# Mutating a minibinder against the bacterial UPF0102 protein Athens101428_277

Our target was the bacterial UPF0102 protein Athens101428_277: MDRSQNKSIGNVGEELAAEFLRREKYKILGRNINYPFGEIDILARDRDGAIVIVEVKTVRGFGWGGAADLVRHSKQQKLRLLARAITQEFPKNNLRIDVIAIDGDEINHIKNAVF

Our starting design was a helical minibinder of 94 residues: SAEEEYQNKLKEIVQETYEELKELGIDEKDLQGFNLLMSIYSTLPEDPDEEDRQELRNKLMEKAKSQGDKAEKVKEILNEKMERIDEAYEEYLQ

Predicted starting complex, target first:
């Protein structure tokens, strides 16, 4: 069809992250899930049945720190609140919060990036 | 585009679900839970596993049953919205 308005770089990064997770045998449960106090980029279930909140970050250049440097403290707090809300609906599943950092085509999956 | 219209329709159905349950007086924790489960349900066309689909329906119905005297109305709303999601997917495939 016509040239659709391509979305931000964030949309491309999220697609790359979702494809990466599918190749790693994660099941994508949802994307861009909105809560009153935040948003989940990708919600997935890993091979072992754990529910995984995935934050996608597009980064440029030198200066990557640890996982905490990729996600600001205020966002980490919101992600923890979201994790508790999800646990109420999936009480039998392990839960974790991961970051997928995208630098061009390079993907870095950081498990348990936020506690 | 047809995909964009489809995705917008799904978002609308999920948002309508939230608003209708809110008008019934469902508390905020349960509204968030219903929103999560319906959001996941709306992505089921990307997952062909019928067992996962049925498991999610079961979770939604169990959560509806926990709503006391509102349970039957909640079930009615959820069933209607899930049917609309399924119909939207079938139309999108055309």
């Amino acid at each position: 069809m016509d040239r659709s308005q391509n979305k931000s770089i964030g949309n491309v990064g999220e697609e790359l992250a979702a494809e990466f997770l599918r190749r790693e045998k994660y099941k994508i449960l949802g994307r861009n899930i909105n809560y009153p106090f935040g948003e989940i980029d990708i919600l997935a279930r890993d091979r072992d049945g754990a529910i995984v909140i995935v934050e996608v970050k597009t980064v440029r250049g030198f200066g990557w720190g640890g996982a905490a440097d990729l996600v600001r403290h205020s966002k980490q707090q919101k992600l923890r609140l979201l994790a508790r809300a999800i646990t109420q609906e999936f009480p039998k599943n392990n839960l974790r919060i991961d970051v997928i950092a995208i630098d061009g085509d390079e993907i870095n999956h950081i498990k348990n990036a936020v506690f | 585009s047809a995909e964009e219209e489809y995705q917008n329709k799904l978002k609308e159905i999920v948002q309508e679900t939230y608003e209708e349950l809110k008008e019934l007086g469902i508390d905020e924790k349960d509204l968030q839970g219903f929103n999560l489960l319906m959001s996941i349900y709306s992505t089921l066309p990307e997952d062909p596993d019928e067992e996962d689909r049925q498991e999610l329906r079961n979770k939604l119905m169990e959560k509806a049953k926990s709503q006391g005297d509102k349970a039957e109305k909640v079930k009615e709303i959820l069933n209607e919205k899930m049917e609309r999601i399924d119909e939207a997917y079938e139309e999108y495939l055309q």

Every structure and outcome here is a computational prediction, and nothing was measured in an assay.

Let's look at the site. The target offered a hydrophobic surface made of L29, I33 and L43 on strands, I86 on a helix and F90 in a loop. Around it lay Y35 and P36, the positive K27 and R45, and the negative E89.

The binder laid its second helix across this surface, including L36, S39, I40 and T43. Its third helix brought D52 toward the target's positive residues, and K59 and K63 toward target E89. Each round began from the baseline, meaning the best design so far, and was compared with it.

## 1. E28→R

We began with E28→R in the binder's second helix, and the ranking hardly moved. The glutamate had only grazed target P36, and the arginine found no lasting partner. The pose shifted, taking binder Q32 off target Y35 and F37 and breaking binder N35's hydrogen bond to the backbone of target N34. Those contacts seemed dispensable, and the baseline stayed.

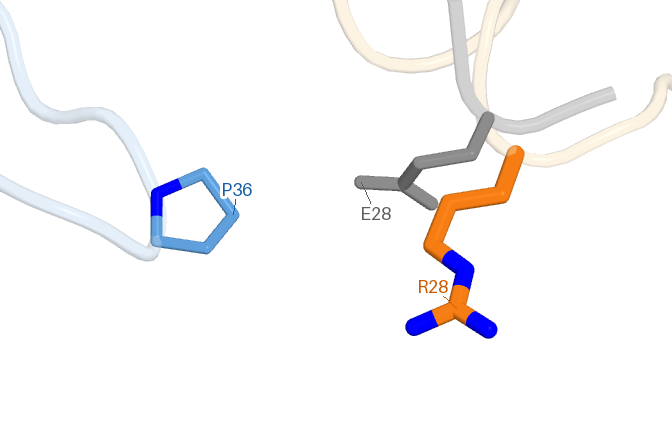
Binder E28→R, with the old side chain in gray, the new one in orange and target P36 in blue. Only one of the repeated predictions is pictured each time, with dashes for its possible hydrogen bonds; the discussion ignores those that don't recur across predictions.

## 2. D47→Y

With D47→Y, in the loop after the binder's second helix, predicted affinity was about the same. The aspartate had rested against target K27 in a salt bridge, whereas the tyrosine engaged nothing consistently. Binder D49 and D52 also paired with that lysine, which may have cushioned the loss. The baseline kept D47.

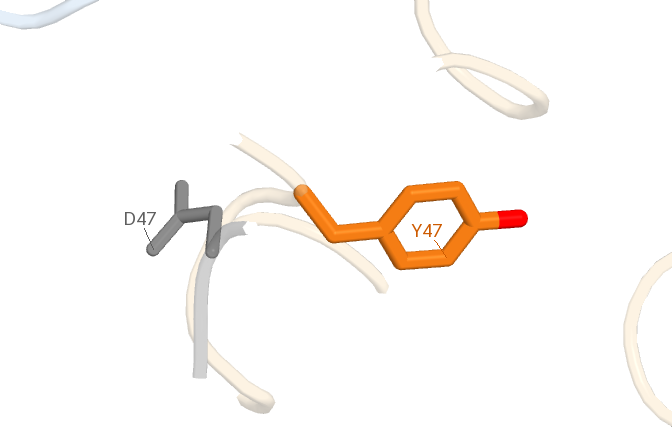
Binder D47→Y, with the old binder laid onto the new pose and no target residue near enough to draw.

## 3. L36→Y

L36→Y, in the binder's second helix, was computed to be strongly unfavorable and was dropped. The leucine had nestled against target I86, E89 and F90. With tyrosine, the binder could not be placed reliably, so we have no new contacts to inspect. A large, rigid ring with a polar tip plausibly fitted poorly in a space that suited leucine.

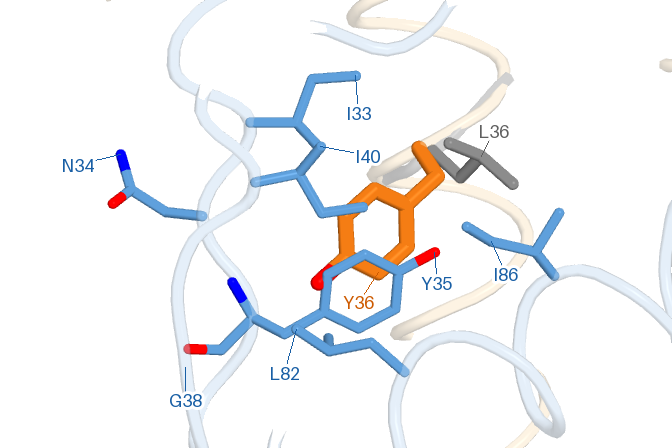
Binder L36→Y, laid onto the earlier design's pose, with target I33, N34, Y35, G38, I40, L82 and I86.

## 4. S39→Q

One helical turn along, binder S39→Q ranked higher and entered the baseline. Both side chains lay against target I33. Meanwhile, binder Q32 lost its contact with target F37, and binder N35 its hydrogen bond to the backbone of target N34. The longer glutamine may have covered the isoleucine better, but the contacts offered no clear explanation for the gain.

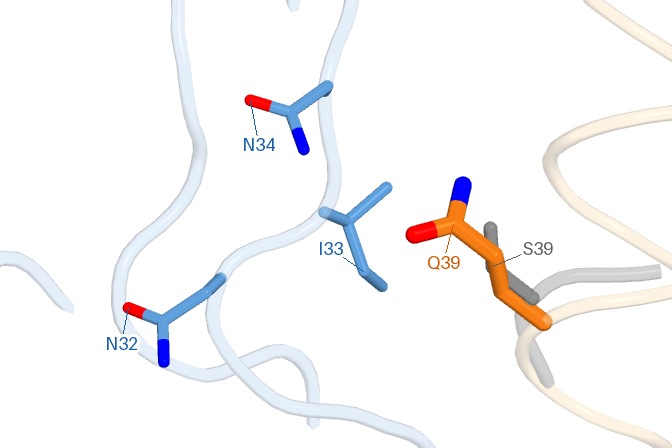
Binder S39→Q beside target N32, I33 and N34.

## 5. K59→Y

In the binder's third helix, K59→Y gave far lower predicted affinity and was set aside. The lysine had hydrogen-bonded to the backbone of target E89 while leaning on target F90. The tyrosine variant had no dependable pose. Lysine combines a flexible hydrocarbon stem with a hydrogen-bonding tip, and a stiff ring probably could not reproduce that geometry.

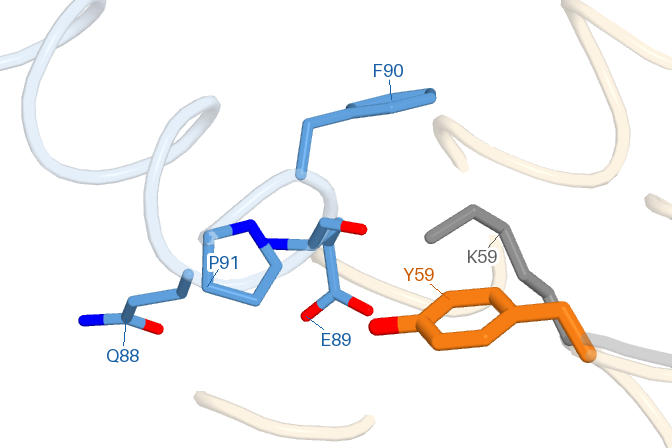
Binder K59→Y, laid onto the earlier design's pose, with target Q88, E89, F90 and P91.

## 6. K59→N

At the same position, K59→N ranked lower. Asparagine kept neither the backbone hydrogen bond to target E89 nor the contact with target F90, presumably because it was too short. Contacts gained between binder L36 and target Y35, and between binder T43 and target G30, did not compensate. The lysine stayed.

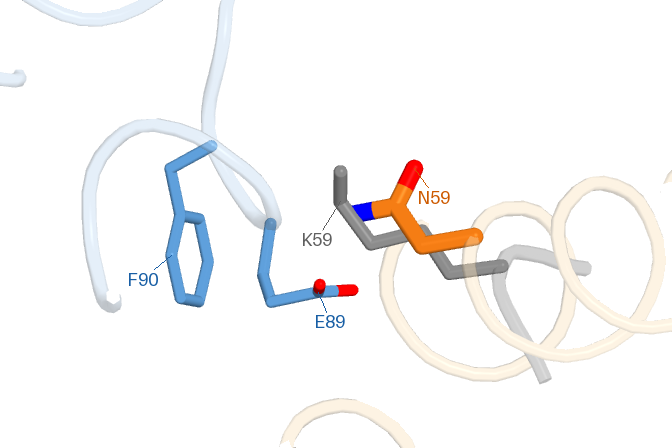
Binder K59→N with target E89 and F90.

## 7. R53→V and L56→I

R53→V and L56→I, made together in the binder's third helix, were computed to be favorable, and both were carried forward. Position 53 had no stable contact with the target before or after. Neither had L56, while the new isoleucine just brushed target F90.

In the preceding loop, binder D47 gained a backbone hydrogen bond to target K27, and binder D49 lost its salt bridge to that lysine. The helix and loop may have settled differently, but we cannot credit either mutation alone.

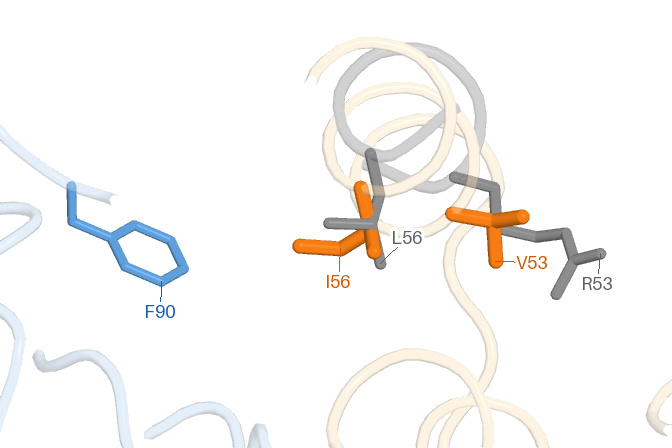
Binder L56→I and R53→V with target F90.

## 8. L36→R

Back in the binder's second helix, L36→R ranked far lower and was discarded. In this baseline the leucine touched target I33, I86 and E89, while the arginine variant yielded no trustworthy placement. You might expect arginine to pair with that glutamate, but burying a charge beside the target's isoleucines probably cost more than any pairing could return.

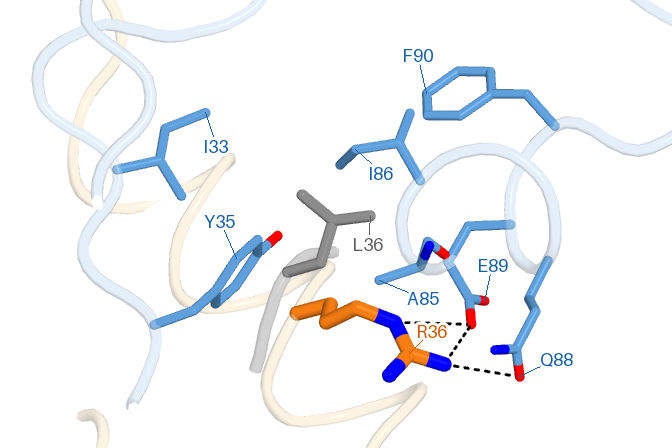
Binder L36→R among target I33, Y35, A85, I86, Q88, E89 and F90.

## 9. I40→L

Predicted affinity was lower with I40→L, also in the binder's second helix. Isoleucine had sat against target L29 and F90, and leucine kept those partners while adding target I33 and L43. However, binder D47 lost its packing and backbone hydrogen bond with target K27.

Notice that touching more residues did not make a better design. Moving the side chain's branch point may have changed how the helix sat, at the loop's expense. The baseline retained I40.

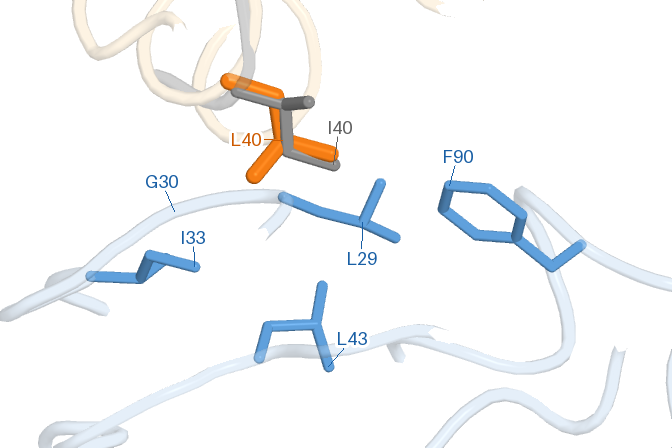
Binder I40→L with target L29, G30, I33, L43 and F90.

## 10. D52→N

D52→N, in the binder's third helix, was computed to be unfavorable and was not kept. The aspartate had formed salt bridges with target K27 and R45, whereas asparagine only skimmed those residues and target L29. Binder D49 picked up packing and a salt bridge with target K27, while binder D47 lost its packing and backbone hydrogen bond there. Since asparagine is nearly the same shape as aspartate, the missing charge was the likely cause.

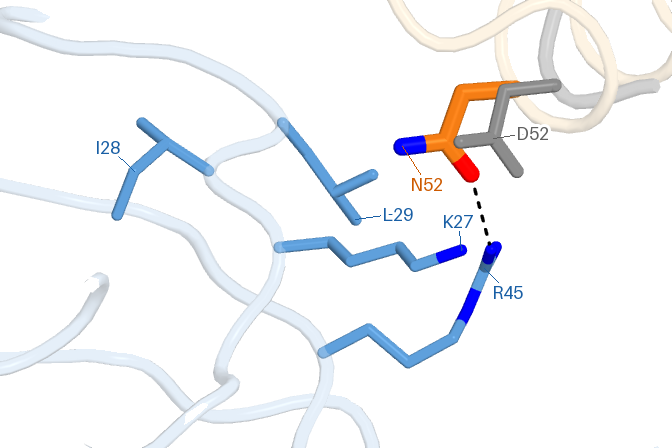
Binder D52→N with target K27, I28, L29 and R45.

## 11. D52→K

Reversing that charge with D52→K made predicted affinity far lower. The salt bridges to target K27 and R45 were no longer possible, and no reliable complex emerged. The series fitted a simple electrostatic reading: beside these positive residues, negative did best, neutral worse and positive worst. Aspartate remained in the baseline.

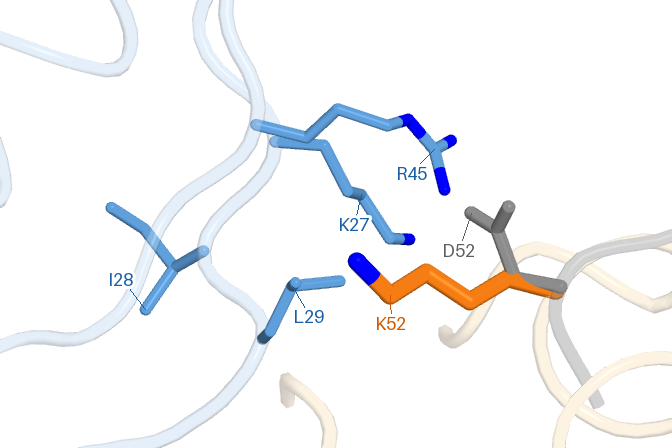
Binder D52→K, laid onto the earlier design's pose, with target K27, I28, L29 and R45.

## 12. K63→H

Farther along the binder's third helix, K63→H ranked far lower, so the baseline stood. Lysine had lain against target E89 and formed a salt bridge with it. Histidine still touched the glutamate, but offered a hydrogen bond in place of the bridge. Because histidine is mostly uncharged at neutral pH, lost charge attraction probably contributed.

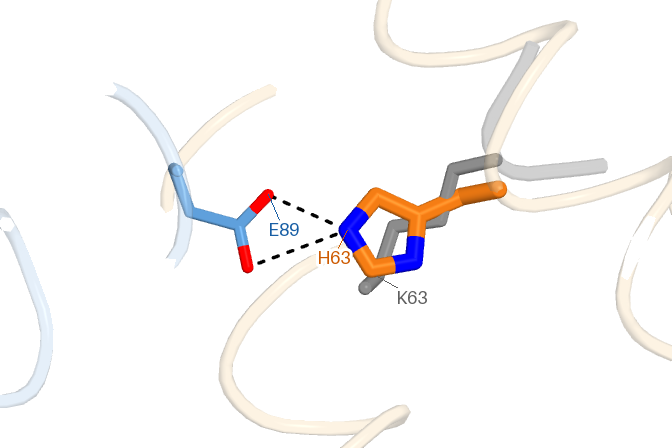
Binder K63→H beside target E89.

## 13. K63→E

K63→E was computed to be highly unfavorable and was also rejected. It put an acid where the binder's lysine had paired with target E89, and the variant's placement became uncertain. Repulsion between neighboring carboxylates was the natural inference.

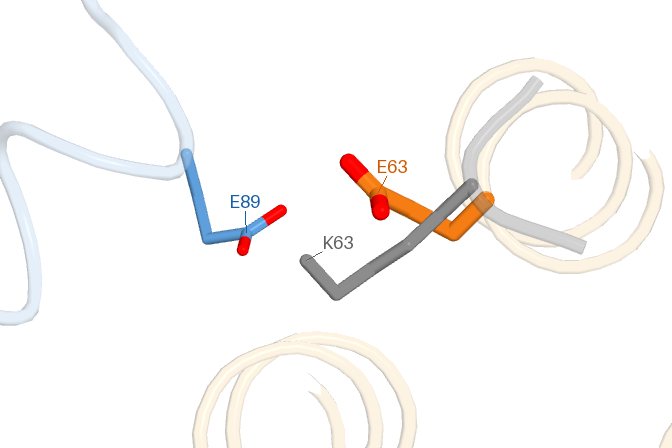
Binder K63→E beside target E89.

## 14. L36→E

For binder L36→E, predicted affinity was much lower. Leucine's packing against target I33, I86 and E89 gave way to a model with no credible pose. A carboxylate there would probably have to shed water beside hydrophobic residues and face another acid. With an aromatic, a positive and a negative replacement all faring badly, the leucine stayed.

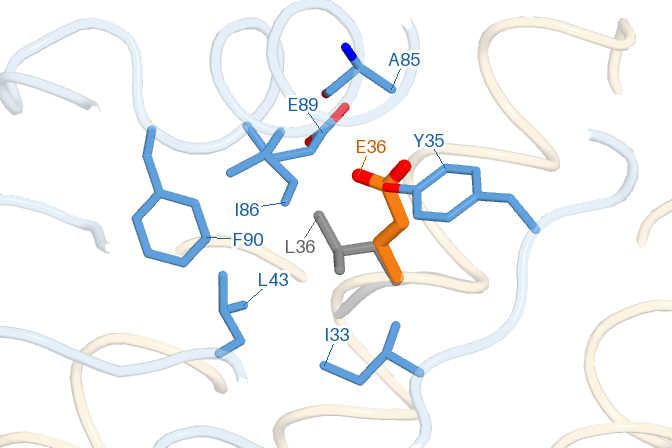
Binder L36→E, laid onto the earlier design's pose, with target I33, Y35, L43, A85, I86, E89 and F90.

## 15. K63→N

Binder K63→N ranked lower and was left behind. Asparagine hydrogen-bonded to target E89, without the lysine's packing or salt bridge. As with histidine, a neutral hydrogen bond seemed a poor substitute for a charge pair. The contacts did not explain why asparagine cost less than histidine.

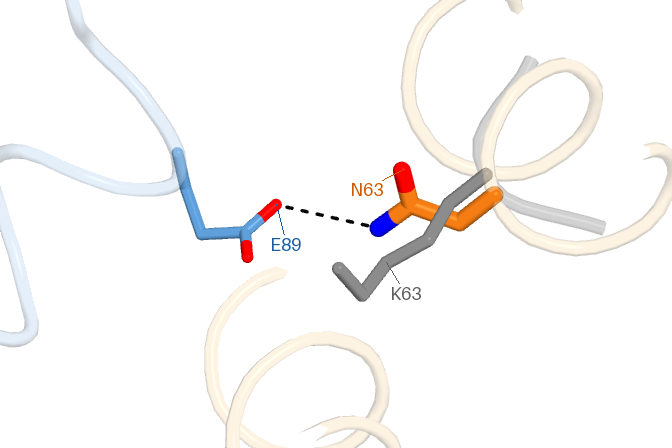
Binder K63→N beside target E89.

## 16. P45→K

Near the end of the binder's second helix, P45→K gave higher predicted affinity and joined the baseline. Neither residue made a persistent contact with the target, and a salt bridge between binder E55 and target R45 disappeared, so the contacts did not account for the gain. Proline restricts the backbone and lacks the amide hydrogen used in helical bonding, so replacing it may have let the helix end settle better.

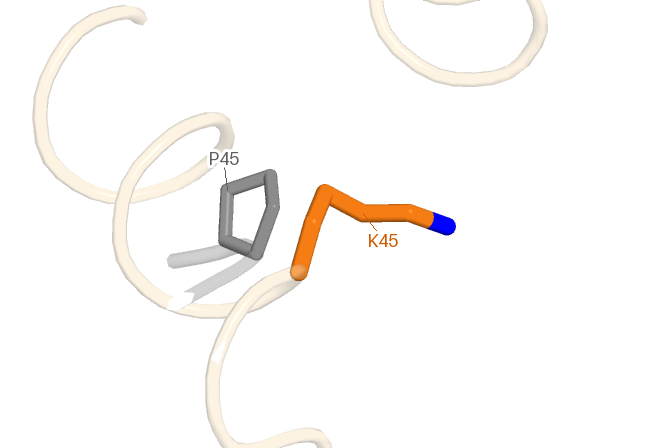
Binder P45→K, with no target residue near enough to draw.

## 17. Q39→S

Q39→S restored the binder's original serine and was computed to be roughly neutral. Glutamine had rested on target I33, while serine now made only glancing contact with target L29. The advantage seen in round 4 therefore seemed to depend on the surrounding design. The baseline kept glutamine.

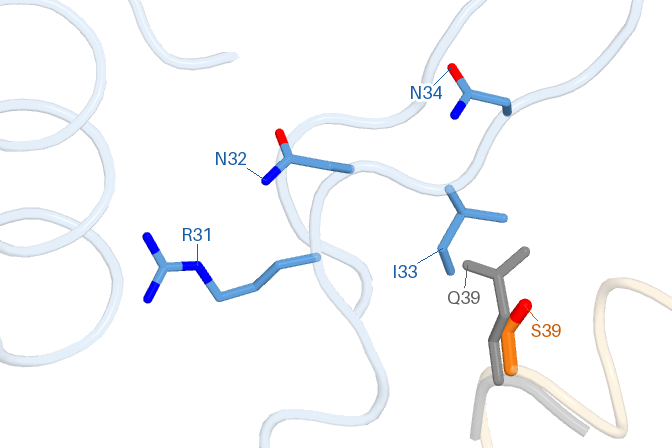
Binder Q39→S with target R31, N32, I33 and N34.

## 18. D27→S and Q39→S

Combining D27→S, in the loop before the binder's second helix, with Q39→S left the ranking essentially unchanged. Binder position 27 had no regular target partner in either form, and position 39 again traded packing on target I33 for a faint touch on target L29. The loop mutation appeared to add little, and neither was adopted.

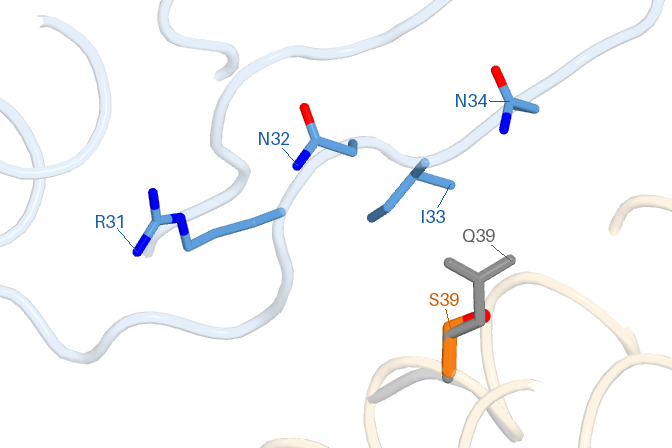
Binder Q39→S, drawn with target R31, N32, I33 and N34.

## 19. L24→A and Y89→E

With L24→A in the binder's first helix and Y89→E in its fourth, predicted affinity held about level. Neither position engaged the target consistently, before or after. Binder K29 lost its contact with target Q88 at no apparent cost, suggesting a minor role for that pairing. The baseline was unchanged.

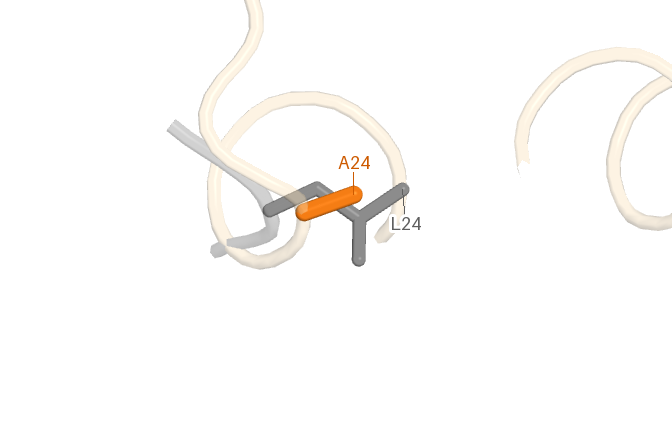
Binder L24→A, with no target residue near enough to draw.

## The best design and what this target wants

The best design was the baseline from round 16, which carried S39→Q, P45→K, R53→V and L56→I. It ranked far higher than the start, and its interface was predicted with confidence.

Here is its sequence: SAEEEYQNKLKEIVQETYEELKELGIDEKDLQGFNLLMQIYSTLKEDPDEEDVQEIRNKLMEKAKSQGDKAEKVKEILNEKMERIDEAYEEYLQ

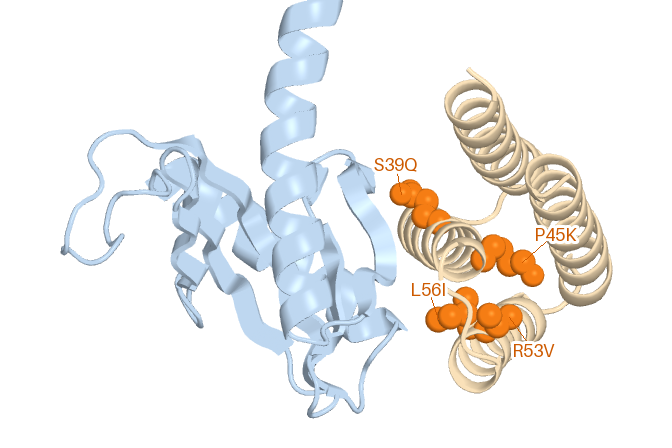
The whole final complex, with the target in pale blue, the binder in pale orange and the side chains that differ from the start as orange spheres.

So what should we take away? At the center, the predictions favored aliphatic side chains of a particular shape: binder L36 against target I33, I86 and E89, and binder I40 against target L29 and F90. Nearby, binder T43 hydrogen-bonded to the backbone of target L29, although its importance was never tested.

Around that center, they favored complementary charge and sufficient reach. That meant an acid at binder position 52 facing target R45, a lysine at 63 pairing with target E89, and a lysine at 59 reaching that glutamate's backbone while lying against target F90.

Binder positions 28 and 47 tolerated the replacements tried, and position 39 eventually accepted either glutamine or serine. The gains came from positions with modest or no direct contact, including the replacement of a helical proline, so such supporting positions deserve exploring.

The predictions argued against tyrosine or a charge at binder position 36, leucine at 40, a short or aromatic side chain at 59, and neutralizing or reversing the charge at 52 or 63.